Interviewer: A serine sits among acidic side chains on a helix of our target, a DUF1889 family protein, facing the heavy chain of an antibody Fv. Numbering runs sequentially along each chain, not by an antibody scheme.

The target is: MNLILEKSLDILSSVVNVSTGLAHPLDESKAKELFKALYKYGVPLKVDEVYSLAIERSWSDHHAKELSKIAEKIGNGRRVQIKYPRNWGEITVKRIIAELG

The starting binder is: VH: DVQLQESGPSLVKPSQTLSLTCSVTGDSVTRRYWSWIRKFPGNRLEYMGFVFNEESIYYNPSLKSRISITRDTSKNQYYLDLNSVTTEDTATYYCANRSGQYWGQGTLVTVSA VL: DIVLTQSPATLSVTPGNSVSLSCRASQSVRKYLHWYQQKSHESPRLLIKYISTLESGIPSRFSGSGSGTDFTLSINSVETEDFGMYFCQQSLTEPYTFGGGTKLEIK

Structure prediction before any mutation:
Amino acid sequence: MNLILEKSLDILSSVVNVSTGLAHPLDESKAKELFKALYKYGVPLKVDEVYSLAIERSWSDHHAKELSKIAEKIGNGRRVQIKYPRNWGEITVKRIIAELG
Amino acid sequence: DVQLQESGPSLVKPSQTLSLTCSVTGDSVTRRYWSWIRKFPGNRLEYMGFVFNEESIYYNPSLKSRISITRDTSKNQYYLDLNSVTTEDTATYYCANRSGQYWGQGTLVTVSA
Amino acid sequence: DIVLTQSPATLSVTPGNSVSLSCRASQSVRKYLHWYQQKSHESPRLLIKYISTLESGIPSRFSGSGSGTDFTLSINSVETEDFGMYFCQQSLTEPYTFGGGTKLEIK
């Protein structure tokens, strides 16, 4: 079980509105930052697992599918553009890694 | 519409292996984490373990030497094998997805000579 | 293992009145506390996830609150179909554990 991925999705779920997928699209910037940081630190981004973990965290089916598509692109080494990039993803993953010791 | 159904023997002798099947319809067994949970006489629930795939399996340490949870993607099923049972393993066994949204109906398994 | 202690063991209530069920954890489970209902001869039914989020299809008379180690399931204006067992469950750390349950019965 990949605790870094699971805890990262816990934090992402707390900062992104995931329950209203039919009302508006997913705000992808934080998801992209998070997955780029996870990829940089060697955390596998398995599409099926990302989808299932999102569903468990109350993401709508629509948003869980959108999230898994982002994970697929980044996990395959594809470049993704982040509007107004910040260091949020890197700081978040570093913190989780430090807490897991 | 996801549905789960347990199947297997209702009576097992001590020292034998308890084997149960959970049949999943309405979703692929590959898309979720799948669990086994049991309820003992007296309403105590125990989380036995879960499986996602061969690299993501969890077993309750109290059962770790005796339990195996596996899946068969071609049949869309997952399984519980509990070795070396005693009368203390008498319980109603449930399959469920890990987040608890979908549950089977439960199957009572009695361990008796 | 994280022990979840539920109280009271049995709670008698007249339909129409409101009740609160308690779950106490032996150590912090942060937000990873969930509530299930189980009626006689039925499977458990998820009511509330992550302390306070209602599962889809669950009536709004159910609510959850608490933090850390002390959690409450509240039922506003109990209906006759609400009688049965209620369990809390934590998913912060493995093994995932359940509380001993509270039986809600008609007074």

What are the mutations judged on?

Designer: Every structure and every effect on binding is computed, not measured. Each trial is compared with the parent, the best design so far.

Interviewer: What does Y to F at light position 32 do?

Designer: Light Y32 lies against target D10 and hydrogen-bonds to it. The predicted effect is negative, so tyrosine stays. The variant cannot be placed reliably, but the only thing removed is the hydroxyl, which suggests a polar group matters here.

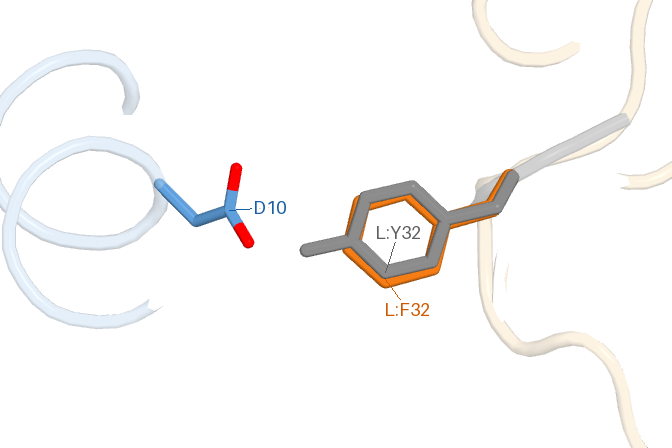
Y to F at light position 32 is overlaid on the parent's pose beside target D10, with the old side chain gray, the new one orange and the target blue. These views use one predicted model apiece and draw its polar contacts as dashes; only those that persist from model to model count as bonds in the text.

Interviewer: And F to K at heavy position 52?

Designer: Heavy F52 rests on target D48, E49 and S52. The variant ties in silico and is not kept. Lysine forms a salt bridge with target D48 and a hydrogen bond to S52, while heavy Y33 loses its bond to target E49. Gains and losses may cancel.

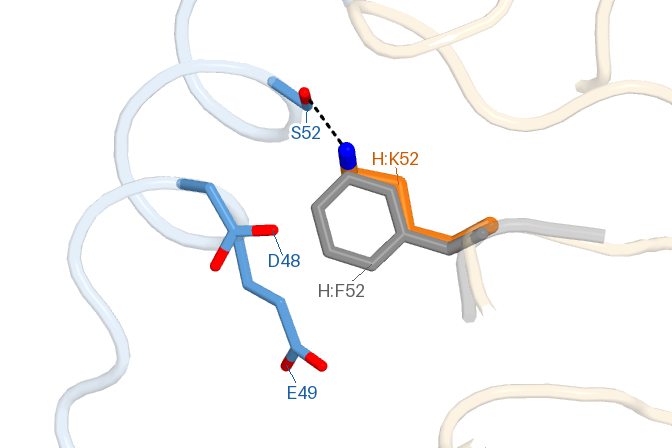
F to K at heavy position 52 is shown with target D48, E49 and S52.

Interviewer: What about R to L at heavy position 98?

Designer: Heavy R98 makes salt bridges with target E6 and E56, close to the like charge of R57. The predicted effect is neutral, and arginine stays. The binder adopts a different pose, with leucine against target R95 and E99, so this does not show that leucine suits the original site.

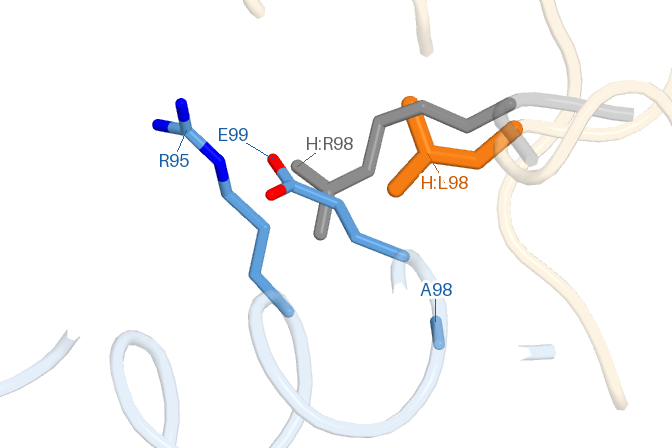
R to L at heavy position 98 appears with target R95, A98 and E99, the parent overlaid on the new pose.

Interviewer: How does F to Y at heavy position 52 fare?

Designer: This is again the ring covering target D48, E49 and S52. The variant outperforms in silico and becomes the parent. Tyrosine still lies against target E49 and S52, and adds hydrogen bonds to S52 and the D48 backbone. It probably helps by satisfying polar groups while keeping the ring.

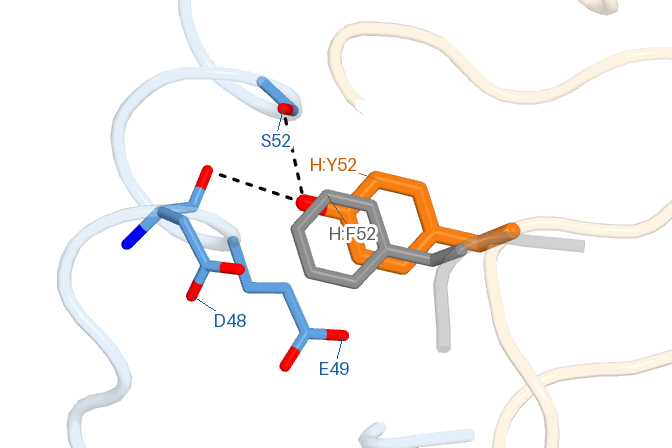
F to Y at heavy position 52 is shown against target D48, E49 and S52.

Interviewer: And K to N at light position 31?

Designer: Light K31 only grazes target D10 and S14. Asparagine is superior by the score and is carried forward. It makes no lasting contact with the target, so the contacts do not explain the gain.

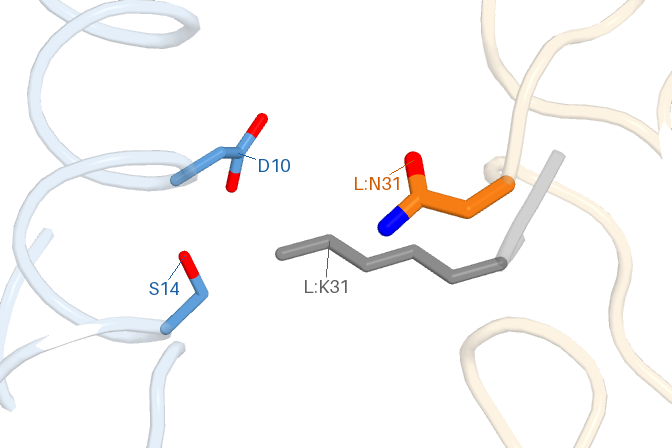
K to N at light position 31 appears near target D10 and S14.

Interviewer: What happens with Y to K at light position 32?

Designer: The tyrosine still offers its ring and a hydrogen bond to target D10. Lysine underperforms in silico and is dropped. It forms a salt bridge with target D10 but sits near R57, and light Y50 loses its hydrogen bond to that aspartate. Repulsion and disturbed neighbours may outweigh the new pairing.

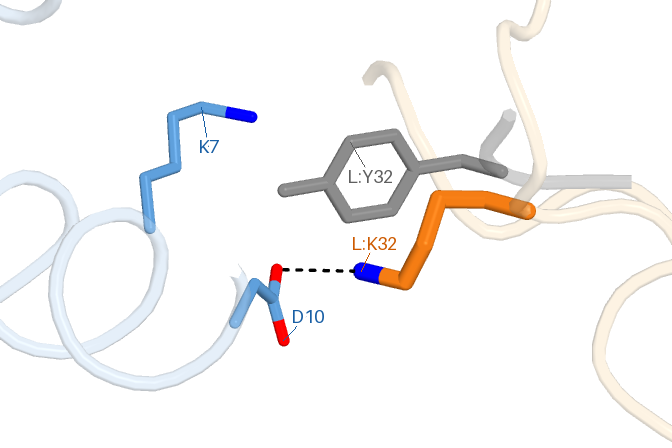
Y to K at light position 32 is drawn with target K7 and D10.

Interviewer: And Y to S at heavy position 52?

Designer: Heavy Y52 bonds to target S52 and the D48 backbone while leaning on E49. The predicted effect is strongly negative, so tyrosine remains. Serine scarcely reaches target S52, suggesting that a hydroxyl is of little use without the ring that positions it and covers the helix.

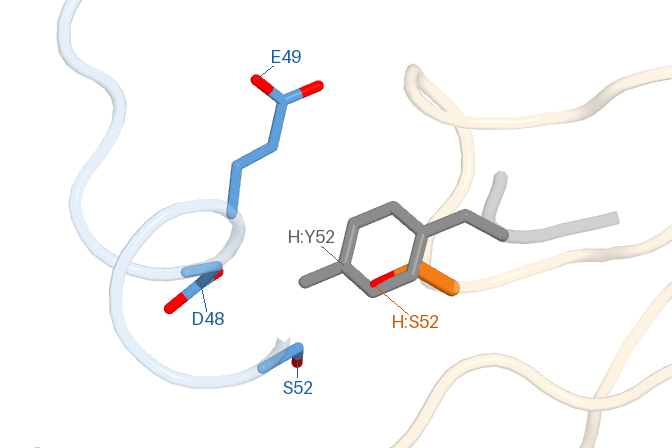
Y to S at heavy position 52 is shown beside target D48, E49 and S52.

Interviewer: What does R to E at heavy position 98 do?

Designer: It reverses the charge that pairs with target E6 and E56. The variant is far inferior by the score and is discarded. No dependable pose emerges, though an acid would plausibly be repelled by those glutamates.

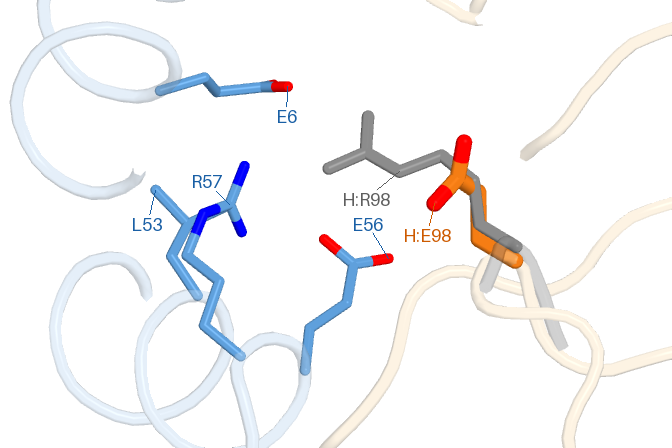
R to E at heavy position 98 is overlaid on the parent's pose with target E6, L53, E56 and R57.

Interviewer: How about E to Y at light position 94?

Designer: Light E94 just brushes target L3. The designs are about level by the score, so glutamate stays. Tyrosine settles against target M1 and L3 and hydrogen-bonds to E6, but light R30 loses its salt bridge with target E99, perhaps offsetting the gain.

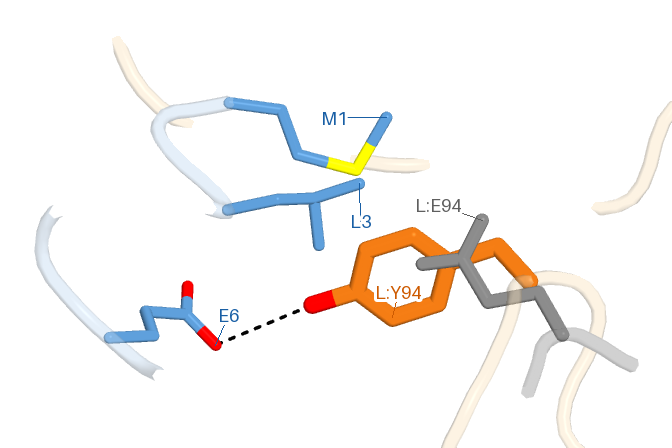
E to Y at light position 94 appears with target M1, L3 and E6.

Interviewer: And Y to N at heavy position 52?

Designer: The parent's tyrosine spans target D48, E49 and S52. Asparagine underperforms in silico and is set aside. It keeps a hydrogen bond to target S52 but lacks the ring's packing and the backbone bond. That surviving bond may be why it suffers less than serine.

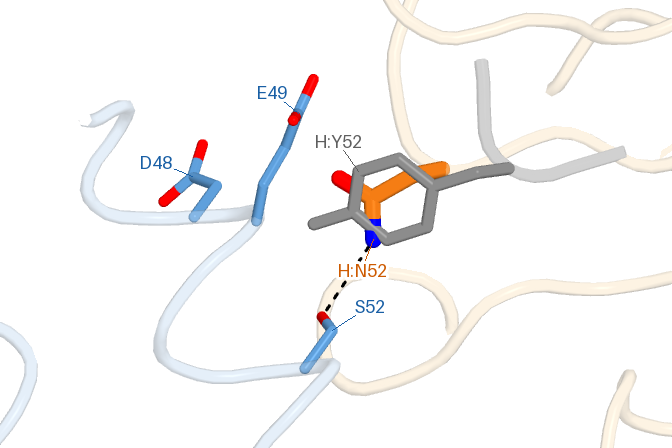
Y to N at heavy position 52 is drawn with target D48, E49 and S52.

Interviewer: What about Y to D at light position 32, together with P to L at light position 95?

Designer: Light Y32 engages target D10, while light P95 has no stable contact. The predicted effect is positive, and both mutations enter the parent. Aspartate forms a salt bridge with target K7 despite lying near D10, and leucine makes no steady contact. Heavy R31 and R32 now touch target I55, and heavy R32 takes over the salt bridge to target E56 from heavy R98. The new charge pairing may help, but neither mutation is tested alone, so neither gets the credit.

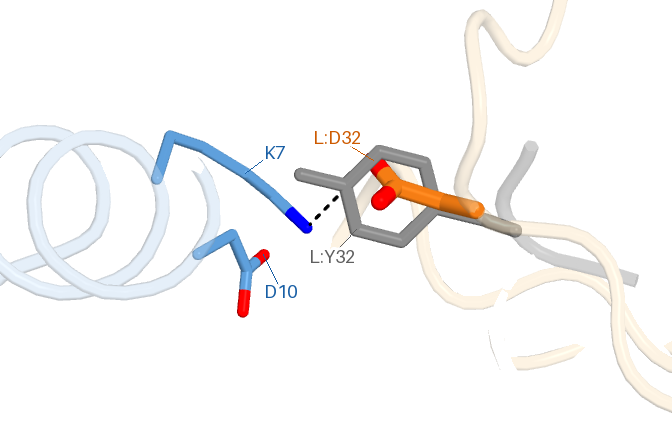
Y to D at light position 32 is shown with target K7 and D10.

Interviewer: And D to G at light position 32, with Y to R at light position 50?

Designer: Light D32 pairs with target K7, and light Y50 rests on target D10 and hydrogen-bonds to it. This combination underperforms badly in silico and is rejected. Its pose is uncertain. Losing both holds on that helix is a likely cause, though their shares cannot be separated.

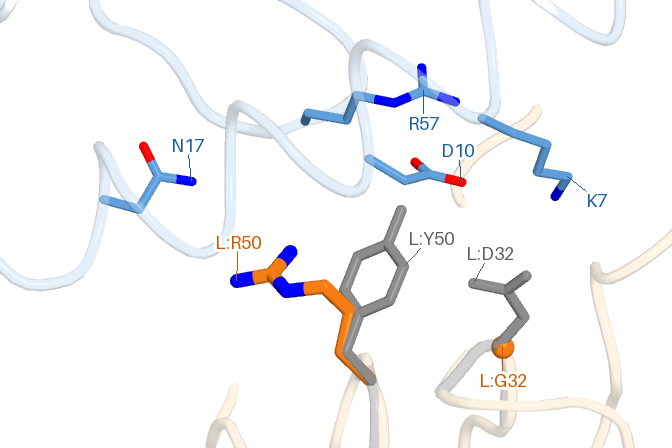
D to G at light position 32 and Y to R at light position 50 are overlaid on the parent's pose with target K7, D10, N17 and R57.

Interviewer: What does L to N at light position 92 do?

Designer: Light L92 bonds to target K7 through its backbone. Asparagine is inferior by the score, so leucine stays. That bond survives, but the one from light S91 to target K7 disappears, as does the bridge from heavy R32 to target E56. Leucine may help hold the loop in position.

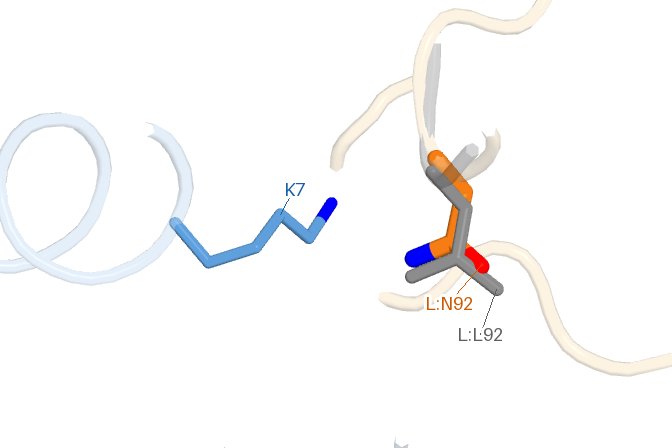
L to N at light position 92 appears beside target K7.

Interviewer: How about N to R at heavy position 53, with Y to E at light position 50?

Designer: Heavy N53 makes only glancing contact with target D48, while light Y50 sits on target D10. The predicted effect is strongly negative, and neither is kept. There is no trustworthy pose to inspect. Glutamate could be repelled by target D10, but the arginine may also contribute.

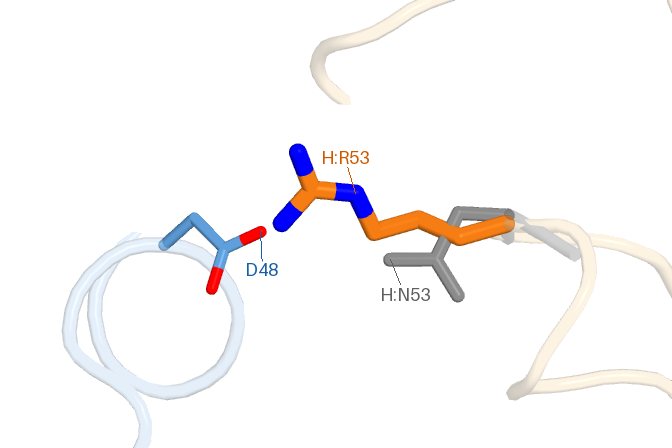
N to R at heavy position 53 is overlaid on the parent's pose near target D48.

Interviewer: And R to L at light position 30?

Designer: Light R30 lies along target E99 and forms a salt bridge with it. Little changes in silico, so the parent stands. Leucine keeps the packing without the charge, suggesting that this bridge adds little.

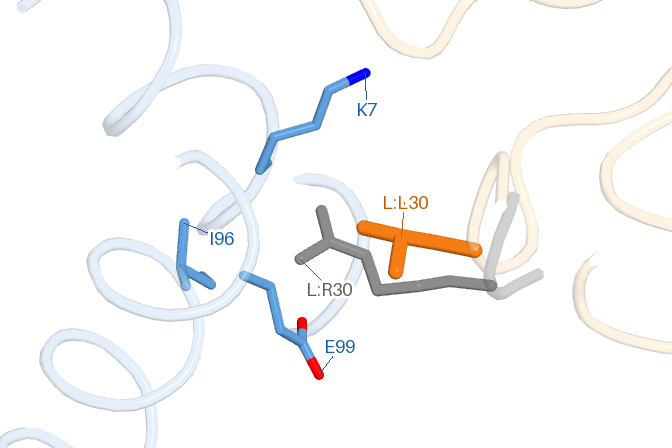
R to L at light position 30 is shown with target K7, I96 and E99.

Interviewer: What about N to Q at heavy position 53, with R to F at heavy position 98?

Designer: Heavy N53 skims target D48. Heavy R98 pairs with target E6 and bonds through its backbone to target E56. The variant is far inferior by the score and is dropped. It cannot be placed with confidence. Losing the positive charge may be responsible, but the trial does not isolate it.

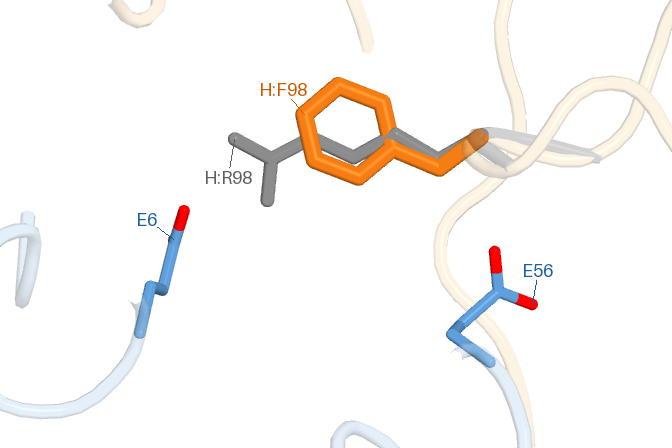
R to F at heavy position 98 is overlaid on the parent's pose with target E6 and E56.

Interviewer: Which design comes out best overall?

Designer: The one combining F to Y at heavy position 52 with K to N at light position 31, Y to D at light position 32 and P to L at light position 95. It far outperforms the start in silico, and its interface is predicted with confidence.

Its sequence is: VH: DVQLQESGPSLVKPSQTLSLTCSVTGDSVTRRYWSWIRKFPGNRLEYMGFVYNEESIYYNPSLKSRISITRDTSKNQYYLDLNSVTTEDTATYYCANRSGQYWGQGTLVTVSA VL: DIVLTQSPATLSVTPGNSVSLSCRASQSVRNDLHWYQQKSHESPRLLIKYISTLESGIPSRFSGSGSGTDFTLSINSVETEDFGMYFCQQSLTELYTFGGGTKLEIK

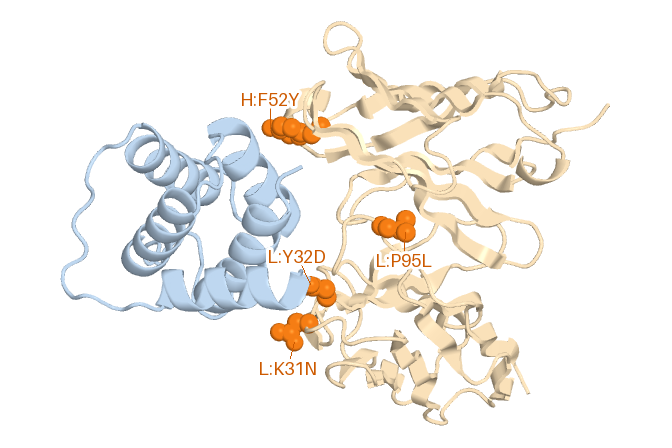
The whole final complex shows the target in pale blue and the binder in pale orange, with side chains that differ from the start as orange spheres.

Interviewer: So what does this target want from a binder?

Designer: The predictions favor a ring with a polar tip at heavy position 52, where tyrosine covers target D48, E49 and S52. They also favor positive charge facing target E6 and E56, supplied by heavy R98 and R32. Around these, heavy R31 and Y33 lie against the target helix, heavy N97 and S99 hydrogen-bond to target E56, and heavy E55 pairs with target K46.

On the light chain, the favored design puts Y50 on target D10 and meets target K7 with light D32 and the backbones of light S91 and L92. That aspartate is supported only alongside light L95, and asparagine is preferred to lysine at light position 31. Light positions 30 and 94 look more tolerant.

The predictions argue against short side chains at heavy position 52, an acid at heavy position 98, phenylalanine or lysine at light position 32, and asparagine at light position 92. Replacing light Y50 with a charged residue also looks risky, though that evidence comes only from paired mutations.